The target was ArsD, the trans-acting repressor of a bacterial arsenical resistance operon: MTKLEVYDPAMCCSTGVCGPEVDPALVAFAADLKWVAEQGIAVQRYNLGTEPQAFAANPLVLKEMEAGMDRLPIIAVDGHIIATGIYLTREQLAAKLGLTPSKPRITVKADGSSCCSPKTGCC

The starting binder was a nanobody of 117 residues: QWQLVESGGGLVQAGGSLRLSCTASGFISRILFMGWYRQTAGNEREWVAFIDRIGKTDYADSVKGRFTISRDNAKNTVYLQMNSLKPEDTAVYYCAAIPRSDTEQSWGQGTPVTVSS

Structure prediction before any mutation:
């Protein structure tokens, strides 16, 4: 099974889509990854702030991170890095995964799932 | 093989300051990332701050503007200056490090911080 991995910079939750003040690009990317998963691709997403062990376990990610945090996000397909420092569009993801490009989803509702509690101060 | 040693925790009144330090010692390759997490009883560790090899920093929203992370690459040491402390900052603070050539991520033993009102 083809595997897509995303190594995100440190953030409050695994998607970065939380609360009312979310980056629209992260909202769009979360929706695009859901679409990729619906195509039968195994999608894994790691957050440096919650899952530093996942970064430490991947030598290719460590090599990129020698240049600092600006190399994040790192996007990999089957263990091969396909993007660093940027989030790919749905069309770009489809091309890299060999999927038939569909009409790009360029906007997603800003009211994504809540991944933070007001009590933790995370967000 | 190698270890992280935290220090600087203690009891402080609200509004006060503490400076935590964390030093990597033993056989270790160059550290890529160092950071701080904290944990209260019955809860998961939460990320506080991270600093990369070139000095870029990032902070959890709950501490932005009050906490400052810095590092001394020559000593493999990271510092956390904690100002304007609140009772909500009471936790055990853990250091984490990601070394360049070892794939093993490491945690320190923790240093307790208590902020009284």
């Amino acid at each position: 099974m083809t595997k897509l991995e995303v190594y995100d910079p440190a953030m409050c939750c695994s998607t970065g889509v939380c609360g009312p003040e979310v980056d629209p690009a992260l909202v769009a990317f979360a929706a695009d990854l859901k679409w990729v998963a619906e195509q039968g691709i195994a999608v894994q997403r790691y957050n440096l702030g919650t899952e530093p062990q996942a970064f430490a376990a991947n030598p290719l990610v460590l090599k990129e991170m020698e240049a600092g945090m600006d190399r994040l996000p790192i996007i990999a397909v089957d263990g091969h890095i396909i993007a660093t420092g940027i989030y790919l569009t749905r069309e770009q993801l489809a091309a890299k995964l060999g999927l038939t490009p569909s009409k790009p989803r360029i906007t997603v509702k800003a009211d994504g799932s809540s991944c933070c509690s007001p009590k933790t101060g995370c967000c | 093989q190698w270890q992280l040693v935290e220090s600087g925790g203690g009891l402080v009144q609200a509004g006060g300051s503490l400076r935590l330090s964390c030093t990597a010692s033993g056989f270790i390759s160059r550290i890529l990332f160092m950071g701080w997490y904290r944990q209260t009883a019955g809860n998961e560790r939460e990320w506080v701050a991270f600093i990369d090899r070139i000095g870029k920093t990032d902070y959890a929203d709950s501490v932005k503007g009050r906490f400052t992370i810095s590092r001394d690459n020559a000593k493999n040491t990271v510092y956390l200056q904690m100002n304007s402390l609140k009772p909500e900052d009471t936790a055990v603070y853990y250091c984490a490090a990601i070394p360049r050539s070892d794939t093993e991520q490491s945690w320190g033993q923790g240093t307790p911080v208590t902020v009284s009102s």

The site combined a largely helical stretch of ArsD, from Pro52 to Asp70, with loop residues including Ala10, Leu48 and Gly49. The nanobody's CDR1 and CDR2 gathered around target Leu48, Glu66 and Met69, while CDR3 reached target Pro52, Ala56 and Glu66. Framework residues took part too, with binder Tyr37 and Trp47 resting against target Gly49. Numbering here is sequential along each chain and follows no antibody scheme. All structures and outcomes were computed, and none was checked by experiment.

Each step altered the parent sequence, meaning the best design up to that point. The first put glycine in place of Asp58 in CDR2 and was predicted to reduce affinity for ArsD. The aspartate had only grazed target Ala10 and Met69, and the variant could not be placed reliably on the target. Such light contacts explained little, although glycine's flexibility may have loosened this part of the binder.

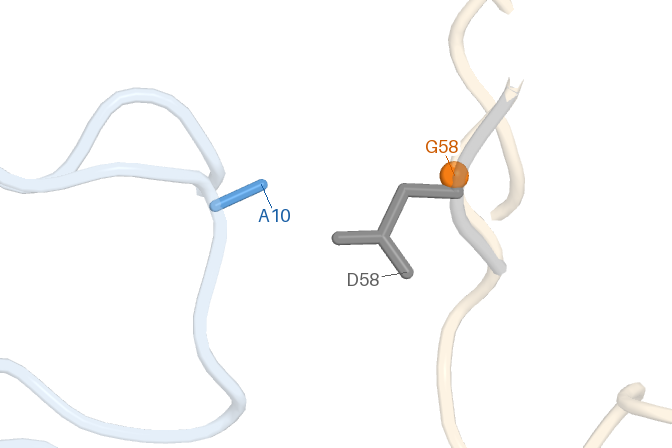
Glycine in place of binder Asp58, near target Ala10, with the old side chain in gray, the new residue in orange and the target in blue. Throughout, dashed lines are the polar contacts of just the one model drawn; the description keeps to bonds found in a majority of the models.

With arginine in place of Lys56 in CDR2 and threonine in place of Ile98 in CDR3, predicted affinity stood below that of the parent sequence. Lys56 had lain against target Met69 and formed a salt bridge with target Asp70, while Ile98 had covered target Ala56. No dependable complex emerged. Arginine kept the charge but changed its geometry, and threonine made a hydrophobic position smaller and more polar, so either could have been responsible.

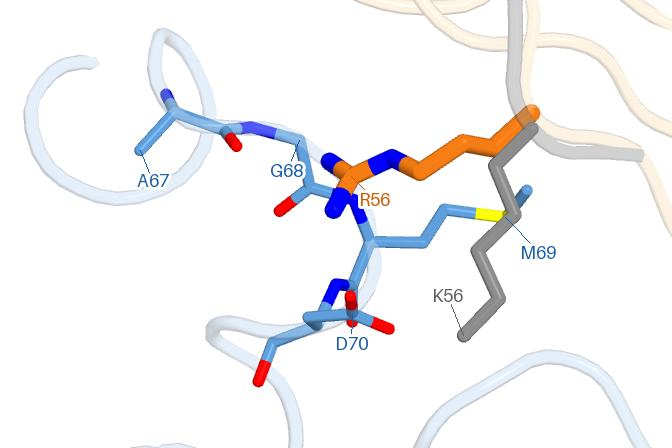
Arginine in place of binder Lys56, overlaid on the parent's pose beside target Ala67, Gly68, Met69 and Asp70.

With isoleucine in place of Arg100 in CDR3, recognition of the target was expected to continue about unaltered. The salt bridge to target Glu66 disappeared, but isoleucine still leaned on that residue. Elsewhere, target Met69 exchanged binder Phe33 for binder Phe50 as a partner, and binder Tyr37 left target Pro52. The charge pair appeared dispensable, but without a gain the parent sequence was retained.

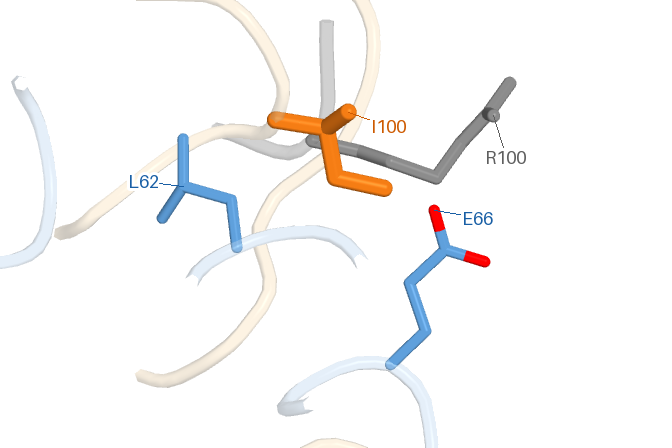
Isoleucine in place of binder Arg100, with target Leu62 and Glu66.

The computed verdict on arginine in place of Asp52 in CDR2 was greatly reduced binding. The aspartate had fitted against target Gly68 and Met69 and hydrogen-bonded to the Met69 backbone, whereas the variant had no convincing bound arrangement. A short carboxylate can accept a hydrogen bond from a backbone amide, and the long, positively charged arginine probably matched neither that role nor the space.

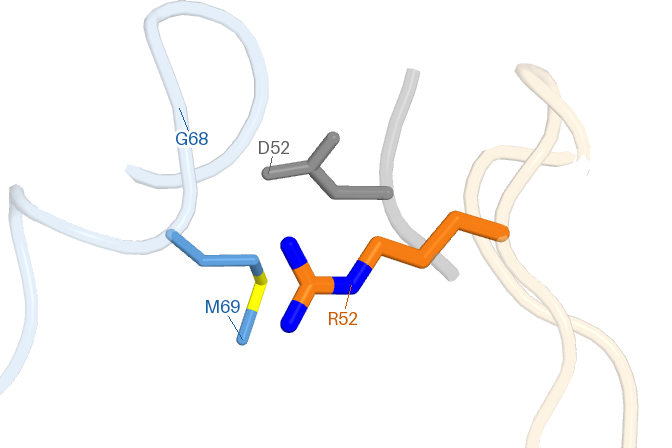
Arginine in place of binder Asp52, with target Gly68 and Met69.

Carrying glutamate in place of Phe50 in CDR2, the binder was severely impaired in modelled binding relative to the parent sequence. The ring had rested on target Leu48, and without it the nanobody's position became uncertain. Burying a charge against leucine means shedding water with no polar partner in return, a likely reason for the loss.

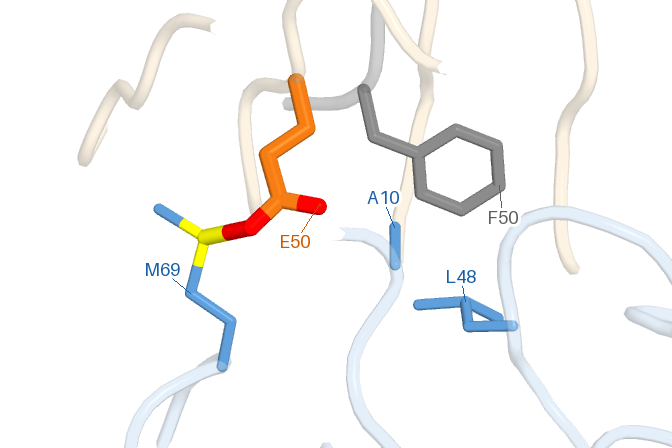
Glutamate in place of binder Phe50, with target Ala10, Leu48 and Met69.

Valine in place of Thr57, also in CDR2, was predicted to roughly preserve affinity. The two side chains have similar branched shapes, and each merely brushed target Met69. Exchanging a hydroxyl for a methyl group seemed to matter little at this edge of the interface, and the substitution was not kept.

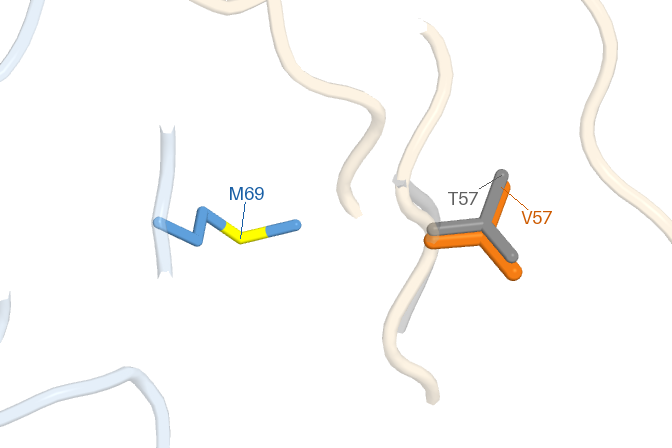
Valine in place of binder Thr57, near target Met69.

After a step in CDR1, with methionine in place of Leu32 and threonine in place of Phe33, computed affinity stood far below that of the parent sequence. Leu32 had contacted target Leu62 and Glu66, and Phe33 had sat among target Leu48, Met65 and Met69. The variant yielded no trustworthy complex. A small polar threonine may have covered that hydrophobic patch poorly, but its effect could not be separated from that of the more flexible methionine.

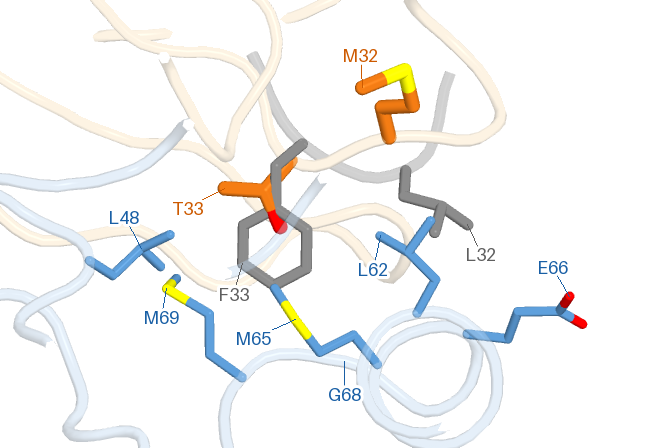
Methionine and threonine in place of binder Leu32 and Phe33, overlaid on the parent's pose with target Leu48, Leu62, Met65, Glu66, Gly68 and Met69.

With aspartate in place of Ile98 in CDR3, recognition was expected to deteriorate sharply. Isoleucine had offered a nonpolar surface to target Ala56, and the variant found no well-defined position on ArsD. The methyl group of alanine cannot compensate a buried charge. A preference for hydrophobicity here would also fit the earlier paired step that included threonine.

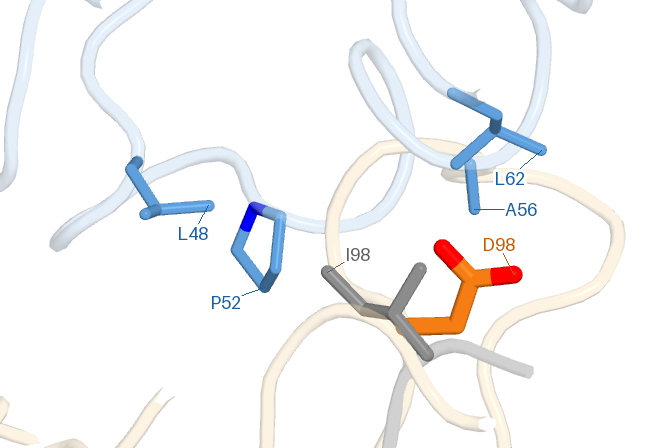
Aspartate in place of binder Ile98, overlaid on the parent's pose with target Leu48, Pro52, Ala56 and Leu62.

For arginine in place of Asp52 together with leucine in place of Asp58, both in CDR2, the predicted verdict was much weaker binding. The parent's hydrogen bond from Asp52 to target Met69, and the glancing approach of Asp58 to target Ala10 and Met69, gave way to an unreliable model. Arginine alone had already caused a large loss. Leucine did not rescue it, and its own effect remained unknown.

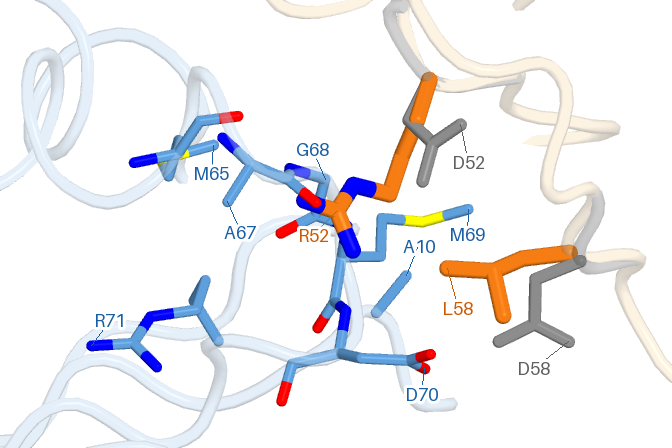
Arginine and leucine in place of binder Asp52 and Asp58, overlaid on the parent's pose with target Ala10, Met65, Ala67, Gly68, Met69, Asp70 and Arg71.

Bearing phenylalanine in place of Asp52, the nanobody was heavily impaired in predicted binding. Its contacts could not be assigned with confidence. An aromatic ring might seem a reasonable neighbour for target Met69, but it could not reproduce aspartate's hydrogen bond to the backbone and was probably too bulky beside target Gly68.

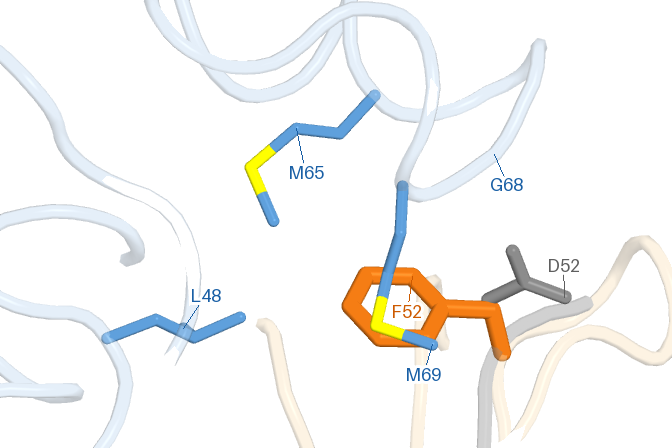
Phenylalanine in place of binder Asp52, overlaid on the parent's pose with target Leu48, Met65, Gly68 and Met69.

Leucine in place of Phe33 in CDR1 was predicted to enhance affinity greatly, and this variant became the parent sequence. Leucine kept the contacts with target Leu48 and Met69 and gave up target Met65, while binder Phe50 gained a contact with target Met69. A smaller side chain that was still hydrophobic may have let the neighbouring residues settle together more comfortably, with fit counting for more than reach.

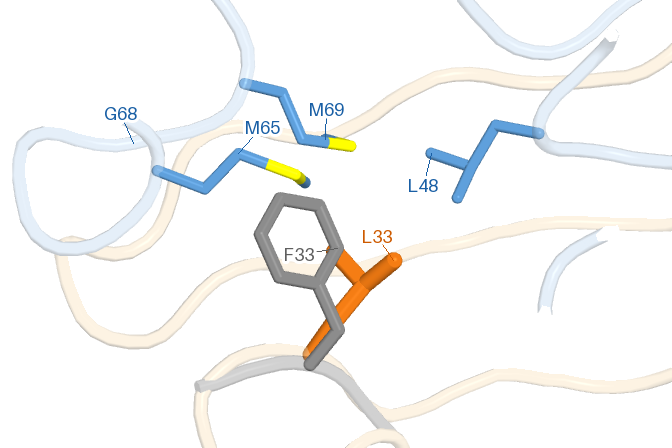
Leucine in place of binder Phe33, with target Leu48, Met65, Gly68 and Met69.

Modelled affinity with leucine in place of Arg100 stood about level with that of the new parent sequence, which was retained. The leucine lay against target Pro52, abandoning arginine's salt bridge to target Glu66, and binder Arg53 lost its hydrogen bond to the Glu66 backbone. As with isoleucine, removing the charge cost little, perhaps because water competes effectively with salt bridges at a protein surface.

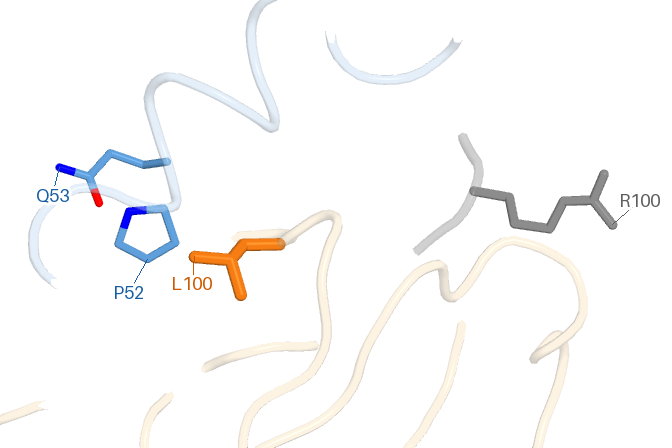
Leucine in place of binder Arg100, near target Pro52 and Gln53, with the parent overlaid on the variant's pose.

With phenylalanine back in place of Leu33 and lysine in place of Ser101 in CDR3, recognition was expected to deteriorate. The ring touched target Met65 and Gly68 in addition to Leu48 and Met69. Binder position 101 stayed peripheral, with serine skimming target Ala56 and Leu62 and lysine only the latter. Given the earlier single substitution at position 33, the returning ring was the likelier cause despite its wider contacts, and Leu33 stayed.

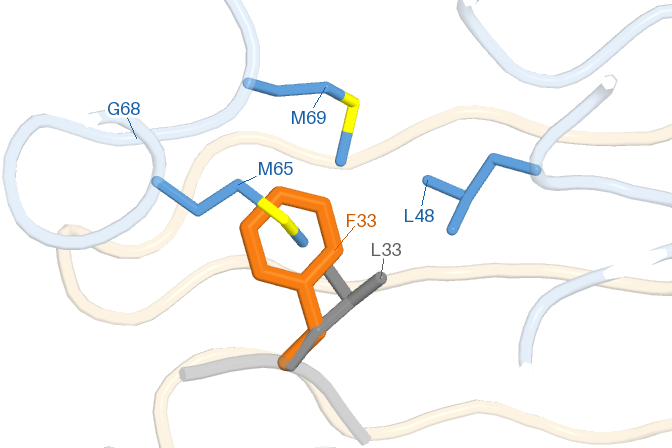
Phenylalanine in place of binder Leu33, with target Leu48, Met65, Gly68 and Met69 and the parent overlaid on the variant's pose.

The computed verdict on serine in place of Pro99 and tryptophan in place of Thr103, both in CDR3, was improved binding. Both were carried forward. Threonine had scarcely reached target Ala56, whereas the broad tryptophan ring lay against target Pro52 and Gln53. Serine, like proline before it, only grazed target Leu62. The gain could have come from added packing, from a less constrained loop, or from both.

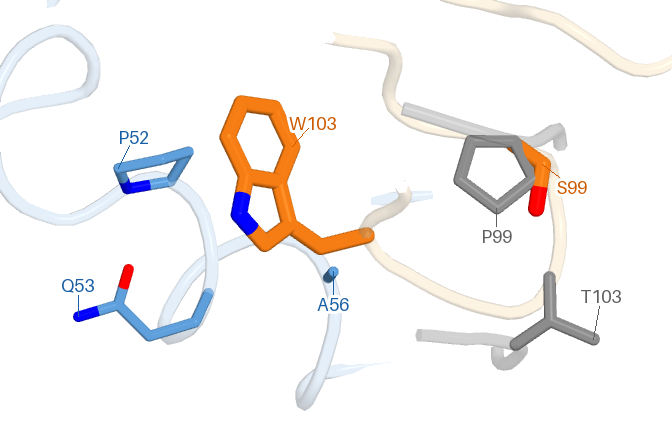
Serine and tryptophan in place of binder Pro99 and Thr103, with target Pro52, Gln53 and Ala56 and the parent overlaid on the variant's pose.

Carrying asparagine in place of Arg53 in CDR2 and serine in place of Trp103, the binder was essentially unchanged in predicted binding. Arginine had rested against target Glu66, and asparagine hydrogen-bonded to that residue's backbone. Serine surrendered the packing on target Pro52 and Gln53 and only skirted target Ala56, Ala57 and Leu62. Meanwhile binder Tyr37 gained a hydrogen bond to the backbone of target Leu48, and binder Ile98 and Glu46 met target Ala56 and Thr120, respectively. These gains may have offset the missing ring, or the ring may have mattered little. Neither substitution was kept.

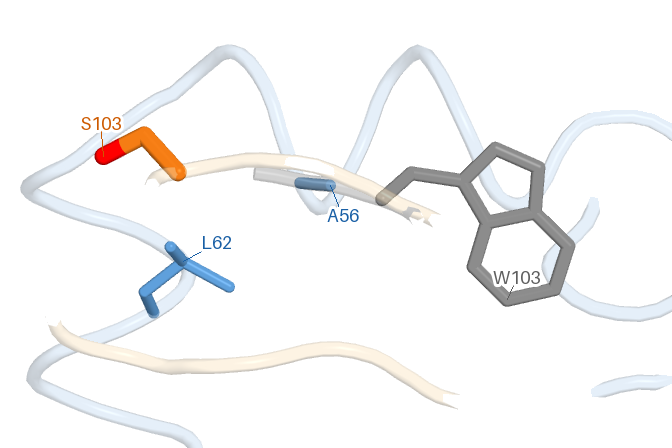
Serine in place of binder Trp103, near target Ala56 and Leu62, with the parent overlaid on the variant's pose.

Proline in place of Asp52 was predicted to reduce affinity greatly compared with the parent sequence. It still touched target Met69 but lost the backbone hydrogen bond and the contact with target Gly68. The disturbance spread along CDR2, as binder Ile54 left target Gly68 and binder Lys56 lost its salt bridge to target Asp70. This suggested that aspartate also helped to position its neighbours.

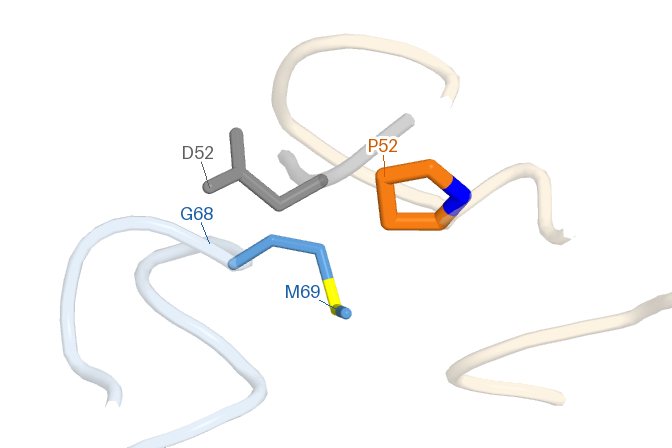
Proline in place of binder Asp52, with target Gly68 and Met69.

With tyrosine in place of Phe50, expected affinity stood roughly level with that of the parent sequence. Both rings contacted target Ala10, Leu48 and Met69. Tyrosine added a hydrogen bond to the Leu48 backbone, while binder Ile54 lost touch with target Gly68. Set beside the glutamate result, this pointed to ring packing as the useful feature, and phenylalanine was retained.

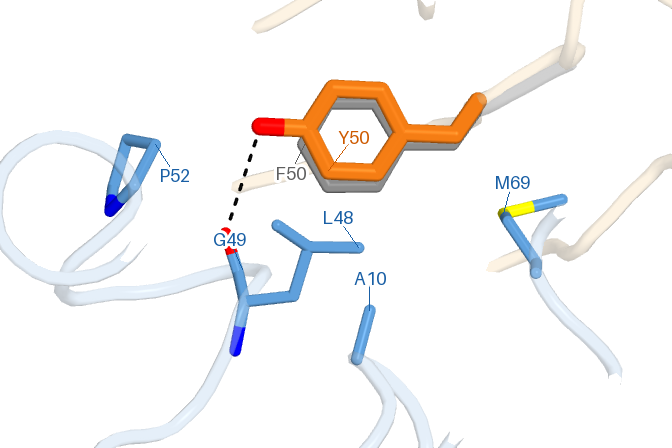
Tyrosine in place of binder Phe50, with target Ala10, Leu48, Gly49, Pro52 and Met69.

With valine in place of Gln105 in CDR3, recognition was predicted to improve, and the substitution joined the parent sequence. Glutamine had made no consistent target contact in the preceding parent. Valine nestled against target Pro52 and Gln53, and its backbone hydrogen-bonded to Gln53. Binder Tyr37 also gained a hydrogen bond to the backbone of target Leu48, while binder Trp47 and Ile98 reached target Met11 and Ala56, respectively. A compact, branched side chain probably suited the nonpolar proline ring and may have steadied the binder's backbone.

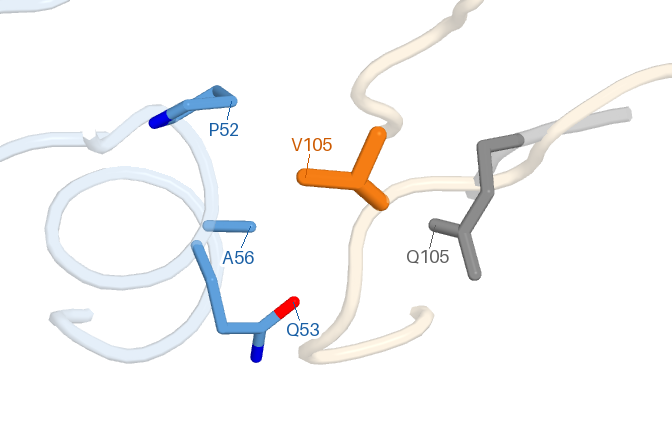
Valine in place of binder Gln105, with target Pro52, Gln53 and Ala56 and the parent overlaid on the variant's pose.

The modelled verdict on asparagine in place of Asp52 was a large reduction in binding. Although nearly the same size, asparagine hydrogen-bonded to the backbone of target Glu66 and no longer engaged target Gly68 or Met69. Binder Arg53 lost its own bond to that backbone, and binder Lys56 and Trp47 parted from target Met69 and Met11, respectively. A new contact between binder Ile98 and target Leu62 did not compensate. Size alone therefore seemed insufficient, and the position probably depended on the carboxylate itself.

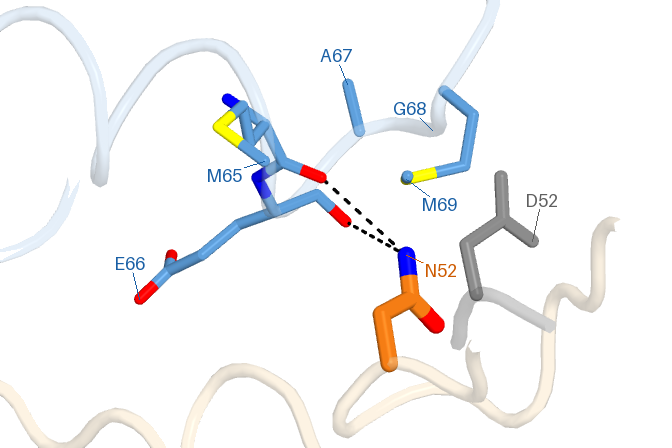
Asparagine in place of binder Asp52, with target Met65, Glu66, Ala67, Gly68 and Met69.

The best design overall carried leucine in place of Phe33, serine in place of Pro99, tryptophan in place of Thr103 and valine in place of Gln105. Its predicted binding was far better than that of the starting nanobody, and its interface was modelled with confidence. In that complex, binder Trp103 lay against target Pro59 and made a hydrogen bond through its backbone to target Gln53.

Its sequence was: QWQLVESGGGLVQAGGSLRLSCTASGFISRILLMGWYRQTAGNEREWVAFIDRIGKTDYADSVKGRFTISRDNAKNTVYLQMNSLKPEDTAVYYCAAISRSDWEVSWGQGTPVTVSS

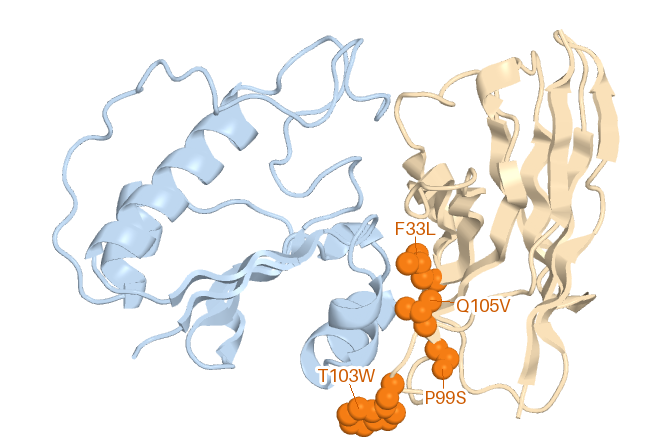
The whole final complex, with ArsD in pale blue, the nanobody in pale orange and the side chains that differ from the start as orange spheres.

Taken together, the predictions favored a binder that covered target Leu48 and Met69 with well-fitted hydrophobic side chains: leucine in preference to phenylalanine at position 33, and either phenylalanine or tyrosine at position 50. Beside that patch they strongly favored binder Asp52, hydrogen-bonded to the backbone of target Met69, with binder Lys56 nearby to pair with target Asp70. Along the target helix bearing Pro52, Gln53 and Ala56, they preferred nonpolar, branched residues, namely binder Ile98 and Val105. Binder Ser99 and Trp103 helped as a pair, though neither was shown to be essential. Binder Leu32, Tyr37 and Trp47 also lined the interface but were never varied on their own.

The predictions were tolerant at binder position 57, which accepted valine, and at position 100, where the salt bridge to target Glu66 was optional. The changes to avoid were a negative charge at binder position 50 or 98, glycine at position 58, and every replacement tried for Asp52, even one as similar as asparagine.